Student: The target is a PqqD family protein from Thermoprotei, with this sequence: MISHDMKPLRQGEHVGMEGENYIVALSEEEAYALNPAAYYIWTLCDGVRTVNDIISKVASDLKLEVSEVESPVETIIEALFQAKLVTMGETGEEQRNIETESPDVESEEES

The binder is an antibody Fv, which starts as: VH: QVQLVQSGAEVKKPGSSVKVSCKASGGSFSTYFYHWVRQAPGQGLEWIGRILLLFDITNYNQKFKGRATITADKSTSTAYMELSSLRSEDTAVYYCARVSEFSSGLLGYWGQGTLVTVSS VL: QIQLTQSPSSLSASVGDRVTITCSASSSIKNLYWYQQKPGKAPKAWIYYASNLASGVPSRFSGSGSGTDYTLTISSLQPEDFATYYCQQDSSSYWTFGGGTKVEIK

Predicted complex (target, then binder):
């Protein structure tokens, strides 16, 4: 479970497009197709913003209430974490205490 | 290439309803806001509302409270706008539009428009 | 709901003229957008975030402003620039357009 106080830090590199999906590579052999919403949220994961800050930024950008975007944003961040496209940590420290599961889904479409 | 193709012109009587369709191609349908905007003859643009399927969100201009219904069908990549209790002042060209980017308020892609004429 | 007032509602100008259109918001807004519309056509995205040109927009167009007061400027009007220009804001949960400024040939 992702705490709202954690500070996700994006991993990998945007290396291309497949249709409107963004291809993010963790290595030469491991890449994911991110839909536009997942990619946008992945770019917000800068290791400085908390999950709560990311939720607030998405709400502000879409001109919605925090309550309207909280659940779908949390779901996307969890999927990014399971795919190892983000790591979790506080300022100046990367935490690996969060129990991770192997995701079997891409961060494309429904979360 | 993103394209938005709307249903054809309609002539309606006062008190009836109209449902305009907007078929999207060339993009990820459920991950973008689709907006509806109308323009009465010789007048400016008026925002009706928007839908984002991925987040299950629909928002409306309060002027259309209870009369406008915006829906979408992911399987056909089609957005719909239904306007009920039609009046003569609802005569307008109805546009669908998609945002340029997920986080953007810029309406970068527009359908060709659907003329709805309400006359007795 | 934030109201956008465009000024003037119409203007006549000659090719080569410098044209300035204003858009005033009833309260402070964060993002302002501009659209160009020609008769019988859908609007086209023109300027975003007050000052950034959309793809394909000629460099003779510029935008500026913040808070409540915004402008669109055409440095040297060309024949293809005769159109109606609309501003739009997205700072509240409900979006609004300005009333439009029609730019006509003199």
């Amino acid at each position: 479970m992702i705490s709202h106080d954690m500070k996700p830090l994006r991993q990998g590199e945007h290396v291309g497009m497949e249709g409107e999906n963004y291809i993010v590579a963790l290595s030469e052999e491991e890449a994911y197709a991110l839909n536009p919403a997942a990619y946008y949220i992945w770019t917000l994961c800068d290791g400085v913003r908390t999950v709560n800050d990311i939720i607030s930024k998405v709400a502000s950008d879409l001109k919605l209430e925090v309550s309207e975007v909280e659940s779908p944003v949390e779901t996307i961040i969890e999927a990014l974490f399971q795919a190892k496209l983000v790591t979790m940590g506080e300022t100046g420290e990367e935490q690996r205490n969060i129990e991770t599961e192997s995701p079997d889904v891409e961060s494309e479409e429904e979360s | 290439q993103v394209q938005l193709v709307q249903s054809g012109a309609e002539v309606k009587k006062p008190g009836s309803s109209v449902k305009v369709s907007c078929k999207a191609s060339g993009g990820s349908f459920s991950t973008y806001f689709y907006h509806w905007v109308r323009q009465a003859p010789g007048q400016g643009l008026e925002w009706i509302g928007r839908i984002l399927l991925l987040f299950d969100i629909t928002n409306y201009n309060q002027k259309f409270k209870g009369r406008a219904t915006i829906t979408a069908d992911k399987s056909t990549s089609t957005a719909y706008m239904e306007l009920s209790s039609l009046r003569s002042e609802d005569t307008a060209v109805y546009y669908c539009a998609r945002v340029s980017e997920f986080s953007s308020g810029l309406l970068g892609y527009w359908g060709q428009g659907t003329l709805v004429t309400v006359s007795s | 709901q934030i109201q956008l007032t465009q000024s003037p509602s119409s203007l006549s100008a000659s090719v080569g003229d410098r044209v300035t259109i204003t858009c005033s918001a009833s309260s402070s807004i964060k993002n302002l957008y501009w659209y160009q519309q020609k008769p019988g056509k859908a609007p086209k995205a023109w300027i975003y975030y007050a000052s950034n040109l959309a793809s394909g927009v000629p460099s003779r167009f510029s935008g500026s402003g913040s808070g409540t007061d915004y402008t669109l400027t055409i440095s040297s009007l060309q024949p293809e620039d005769f159109a109606t220009y609309y501003c739009q804001q997205d700072s509240s949960s409900y979006w609004t357009f300005g009333g439009g400024t029609k730019v006509e040939i003199k």

How does it sit on the target?

Tutor: The structures are computed, and each effect rests on a model's assessment of the interface, with nothing measured. Numbering is sequential along each chain.

VH Phe55 lies against the target's Leu62, Val69, Pro72, Val73 and Ile76, while VH Phe102 covers its Pro36, Ala37, Tyr40 and Leu62. Around these nonpolar contacts, VH Arg50 hydrogen-bonds to the target backbone, VH Arg98 forms a salt bridge with target Glu20, and VL Asp90 forms one with target Lys63. This design is our reference until a trial improves on it.

Student: VH Ser103 rests against target Tyr40. What does Ser103Thr do?

Tutor: Predicted affinity is about the same, so the reference stays. Threonine keeps that contact and also reaches target Asp61 and Leu62. There seems to be room for its methyl group, but little to gain from it.

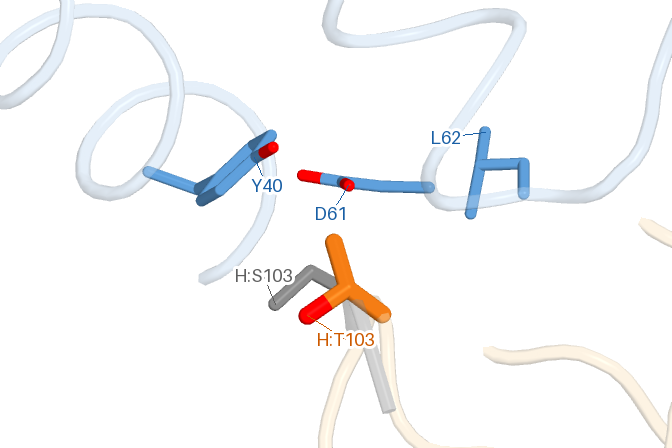
VH Ser103Thr, with the old side chain in gray, the new one in orange, and target Tyr40, Asp61 and Leu62 in blue. Dashes in these pictures mark polar contacts in a single prediction; the text follows the consensus of the predictions, so the two can differ.

Student: VH Arg50 hydrogen-bonds to the backbone of target Leu62 and Lys63. What about Arg50Ile?

Tutor: It is expected to reduce affinity greatly, and the antibody can no longer be placed reliably. Arginine can donate hydrogen bonds to backbone carbonyls, whereas isoleucine's side chain is short and nonpolar, so an anchor is probably lost.

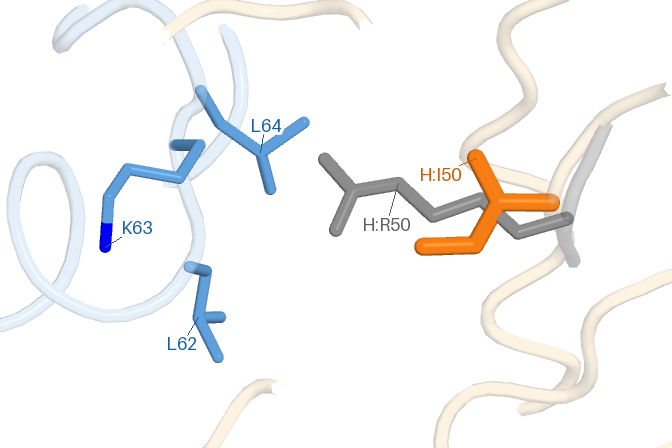
VH Arg50Ile, laid onto the reference pose beside target Leu62, Lys63 and Leu64.

Student: And VH Leu52Ile + VL Asn31Pro? The leucine grazes target Leu62, and the asparagine grazes target Lys63.

Tutor: The pair is predicted to be very harmful, leaving the binding geometry uncertain. Such light contacts don't explain that. Proline might distort its loop, or isoleucine's branching near the backbone might fit poorly, but neither is tested alone.

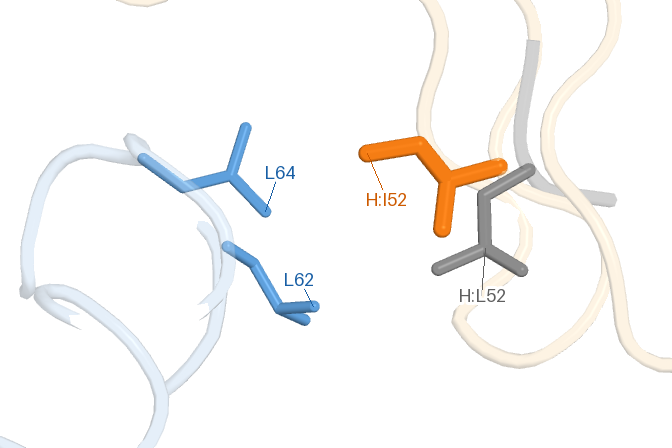
VH Leu52Ile near target Leu62 and Leu64.

Student: VH Phe55Tyr adds a hydroxyl to the ring touching target Leu62, Val69, Pro72, Val73 and Ile76. How does it fare?

Tutor: Predicted affinity decreases sharply. No dependable arrangement emerges, but that patch is all hydrocarbon, and a hydroxyl there would probably give up water without finding a hydrogen-bond partner.

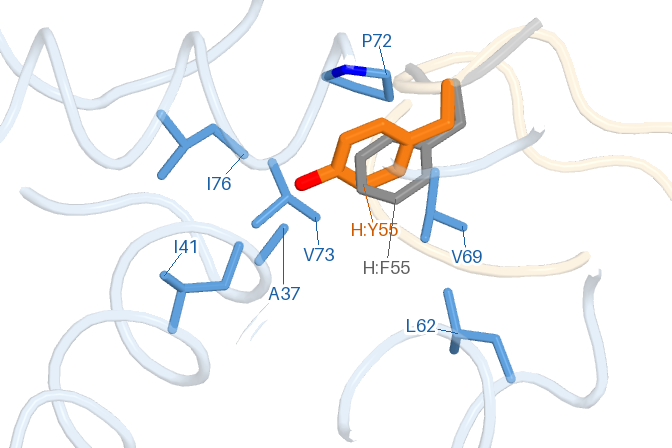
VH Phe55Tyr, laid onto the reference pose among target Ala37, Ile41, Leu62, Val69, Pro72, Val73 and Ile76.

Student: VH Thr31 leans on target Asn35. What happens with Thr31Ser?

Tutor: It is expected to enhance affinity, and this variant becomes the reference. The serine sits against target Pro36 instead, and VH Ser28 gains a hydrogen bond to target Asn21. Dropping the methyl may let the loop settle more comfortably.

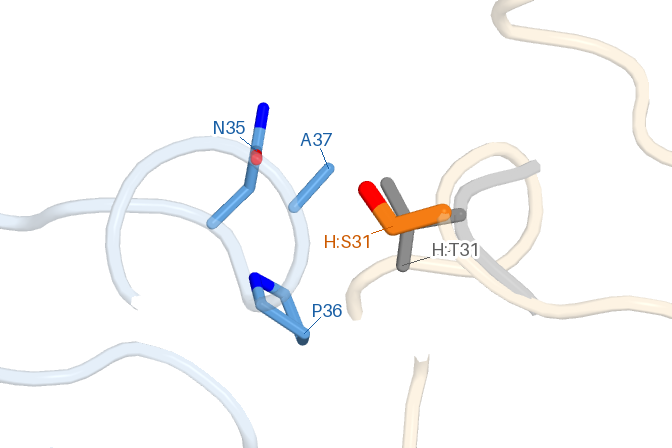
VH Thr31Ser beside target Asn35, Pro36 and Ala37.

Student: In that reference, VH Phe55 touches target Leu62, Val69, Pro72 and Val73, and VH Arg98 pairs with target Glu20. What of VH Phe55Val + VH Arg98Tyr?

Tutor: This variant is expected to be a much weaker binder, and its position on the target is unresolved. Valine would fill less of the nonpolar patch, and tyrosine cannot make a salt bridge. Either loss, or both, could be responsible.

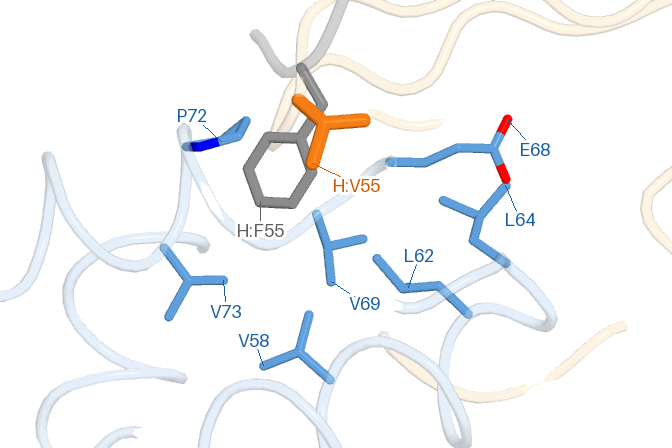
VH Phe55Val with target Val58, Leu62, Leu64, Glu68, Val69, Pro72 and Val73.

Student: VH Phe102 covers target Pro36, Ala37, Tyr40 and Leu62. How does Phe102Ile compare?

Tutor: Predicted affinity decreases steeply, with no trustworthy complex to inspect. Being hydrophobic is apparently not enough here: a broad, flat ring probably meets the target's proline and tyrosine better than a branched chain does.

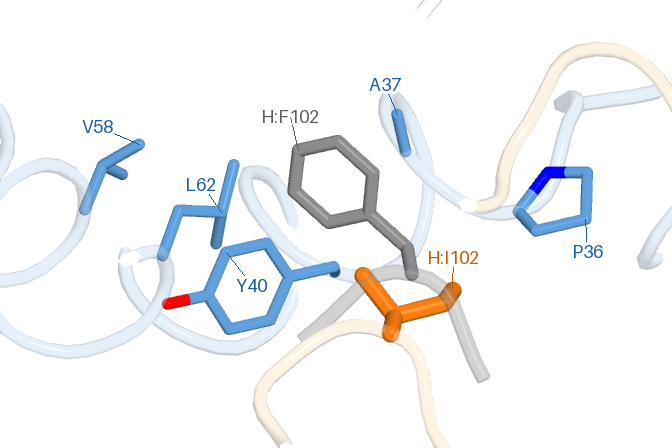
VH Phe102Ile among target Pro36, Ala37, Tyr40, Val58 and Leu62.

Student: What does VH Arg50Ile do now that VH Ser31 is present? The arginine still holds the backbone of target Leu62 and Lys63.

Tutor: Again it is predicted to be very harmful, and the docking is uncertain. The serine does not appear to make those hydrogen bonds dispensable.

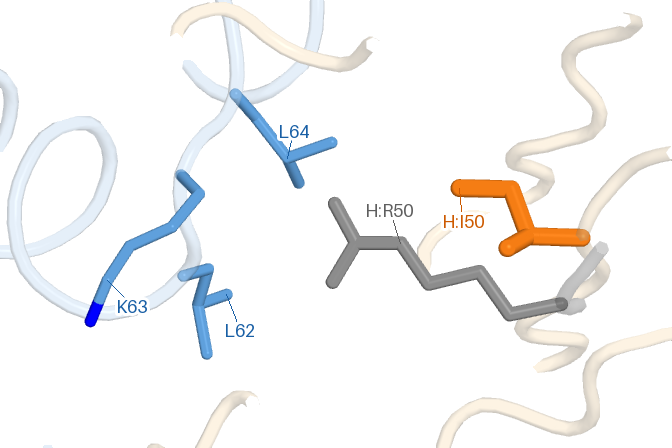
VH Arg50Ile near target Leu62, Lys63 and Leu64.

Student: VL Ser91 only brushes target Lys63. What about Ser91Tyr?

Tutor: It is predicted to be harmless, though no real improvement, and is not kept. The tyrosine finds no consistent contact with the target, which may be why its bulk matters so little.

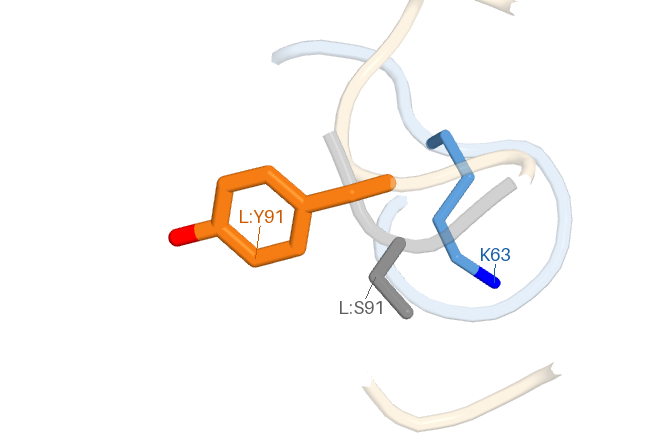
VL Ser91Tyr beside target Lys63.

Student: Take VH Ser28Asn + VH Leu54Thr. The serine hydrogen-bonds to target Asn21 and touches Pro36, while the leucine skims target Asn35 and Ala37.

Tutor: Together they are expected to reduce affinity. The asparagine keeps the serine's contacts and adds a backbone hydrogen bond to target Glu20, the threonine just reaches target Ala37, and VH Phe55 gains target Val58. These gains don't explain the decline. Losing leucine's nonpolar bulk might, but the two substitutions cannot be separated.

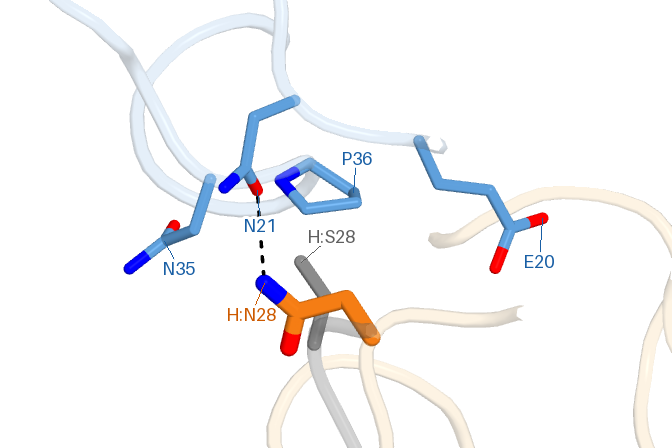
VH Ser28Asn with target Glu20, Asn21, Asn35 and Pro36.

Student: VH Arg50Tyr + VH Phe102Val changes both the arginine on the target's Leu62 and Lys63 backbone and the ring over its Pro36, Ala37, Tyr40 and Leu62. What follows?

Tutor: A large decrease in predicted affinity, and no convincing placement. Both positions also suffer when changed to isoleucine alone, so both substitutions plausibly contribute.

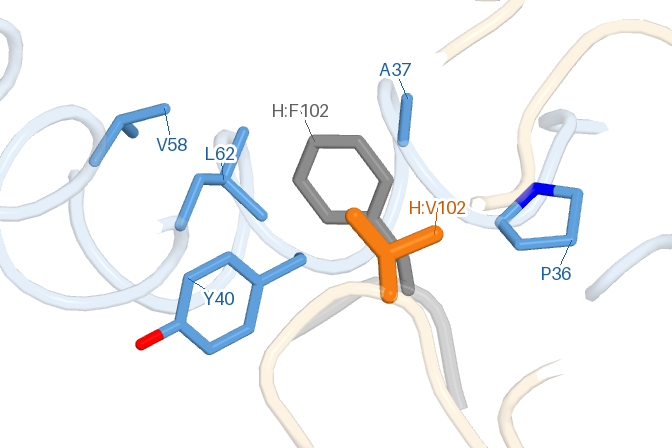
VH Phe102Val, laid onto the reference pose with target Pro36, Ala37, Tyr40, Val58 and Leu62.

Student: VH Phe33 contacts target Leu62. What is the effect of Phe33Tyr?

Tutor: It is expected to reduce affinity severely, and how the variant would sit is unclear. The hydroxyl lengthens an already large side chain, perhaps crowding the space beside that leucine.

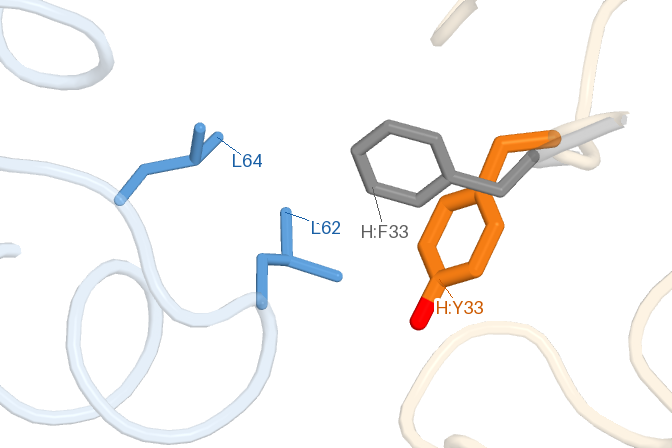
VH Phe33Tyr near target Leu62 and Leu64.

Student: VH Ser31 lies against target Pro36. How about Ser31His?

Tutor: That is predicted to be harmful, so serine stays. Histidine hydrogen-bonds to target Asn35 and presses against it and Ala37. VH Ser28 gains a backbone hydrogen bond to target Glu20, and VH Phe55 trades target Val73 for Val58. Since serine outperforms both threonine and histidine, small size may matter more here than added contacts.

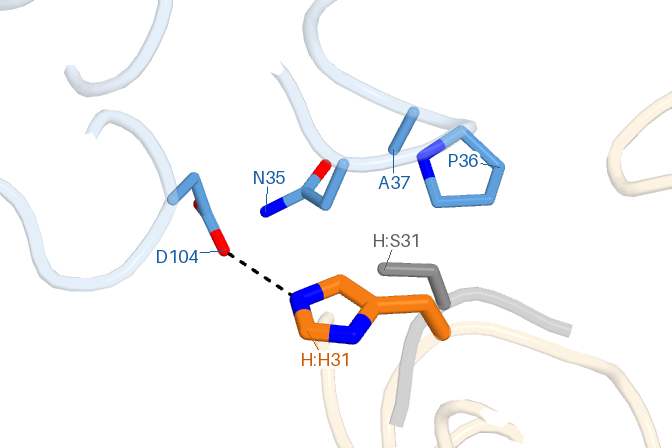
VH Ser31His with target Asn35, Pro36, Ala37 and Asp104.

Student: VL Trp95 rests on target Lys63. What does Trp95Phe give?

Tutor: Predicted affinity increases, making this the reference, with VH Ser31 retained. The phenylalanine has no persistent target contact here, but VL Asp90 now nestles against target Lys63, and VH Phe102 reaches target Val58. The smaller ring may let its neighbors fit better.

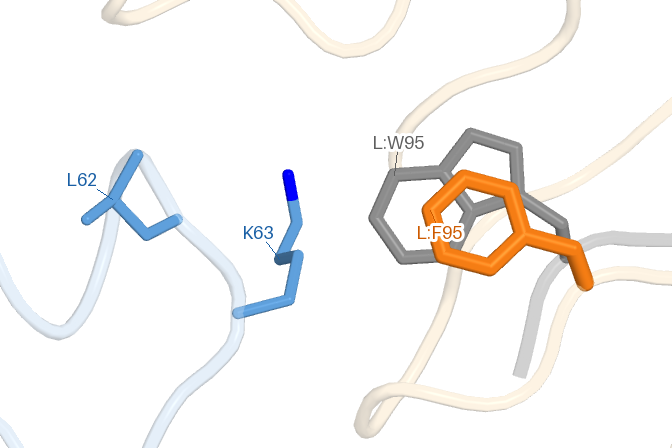
VL Trp95Phe beside target Leu62 and Lys63.

Student: And VH Phe33Ser + VH Leu52Val? The phenylalanine lies on target Leu62, which the binder's leucine hardly reaches.

Tutor: This variant is expected to be a stronger binder, and both substitutions join the reference. The serine makes no lasting target contact, the valine meets target Leu62 and Leu64, and the antibody shifts. VH Phe29 and Ser30 gain backbone hydrogen bonds to target Glu20, which the VH Ser30 side chain also engages. VH Ser28 lets go of target Asn21, and both it and VH Ser31 leave target Pro36. Smaller side chains probably allow the new seating, though neither substitution can take the credit alone.

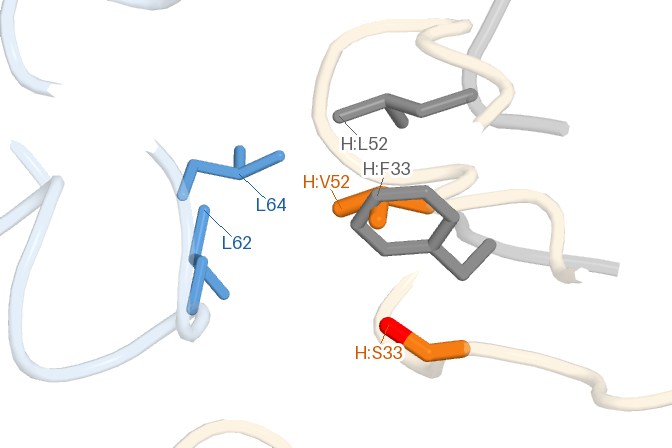
VH Phe33Ser + VH Leu52Val with target Leu62 and Leu64.

Student: VH Leu54 now sits against target Pro36, Ala37, Tyr40 and Leu62, and VL Ser92 hydrogen-bonds to target Glu65. What about VH Leu54Phe + VL Ser92Tyr?

Tutor: Predicted affinity hardly changes, and the reference stands. Phenylalanine touches the same residues as leucine, tyrosine lies against target Glu65 without the hydrogen bond, and VH Phe55 gains target Val69. Each substitution may be neutral, or their effects may cancel.

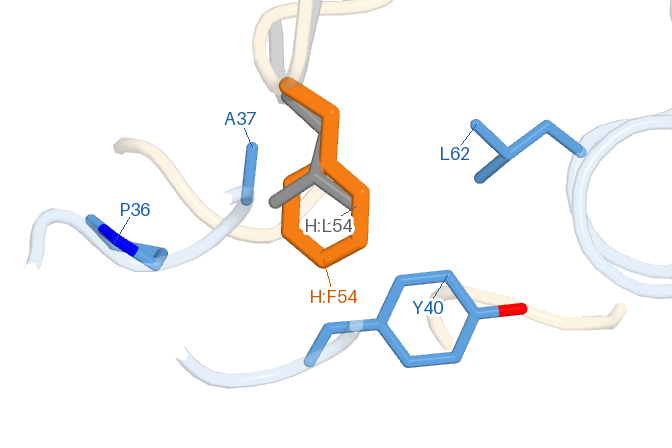
VH Leu54Phe among target Pro36, Ala37, Tyr40 and Leu62.

Student: Which design comes out best overall?

Tutor: The one carrying VH Thr31Ser + VH Phe33Ser + VH Leu52Val + VL Trp95Phe, which is expected to be a much stronger binder than the start and has a confidently modelled interface. Its sequence is: VH: QVQLVQSGAEVKKPGSSVKVSCKASGGSFSSYSYHWVRQAPGQGLEWIGRIVLLFDITNYNQKFKGRATITADKSTSTAYMELSSLRSEDTAVYYCARVSEFSSGLLGYWGQGTLVTVSS VL: QIQLTQSPSSLSASVGDRVTITCSASSSIKNLYWYQQKPGKAPKAWIYYASNLASGVPSRFSGSGSGTDYTLTISSLQPEDFATYYCQQDSSSYFTFGGGTKVEIK

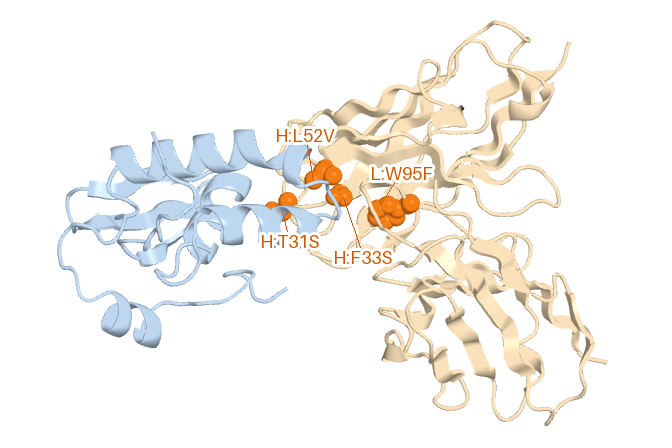
The whole final complex, with the target in pale blue, the binder in pale orange, and side chains that differ from the start as orange spheres.

Student: So what does this target want from a binder?

Tutor: The predictions favor a nonpolar core around target Leu62. In the best design, VH Phe55 meets that leucine along with target Ala37, Ile41, Val58 and Pro72. VH Val52 and Ile57 cover target Leu64, VH Leu54 covers target Pro36 and Tyr40, and VH Phe102 touches target Tyr40 and Glu106.

They also favor hydrogen-bond donors around that core: VH Arg50 for the backbone of target Leu62 and Lys63, VH residues 28 to 30 for target Glu20, and VH Asn59 with VL Ser92 and Ser93 for target Glu65 and Glu68. Of these, only the arginine is tested alone.

Smaller side chains are favored nearby: serine at VH 31, serine and valine together at VH 33 and 52, and phenylalanine over tryptophan at VL 95, which ends up against target Lys63. The predictions argue against replacing VH Arg50, putting tyrosine at VH 33 or 55, trading the VH Phe102 ring for a branched chain, or enlarging VH Ser31, even when that adds contacts.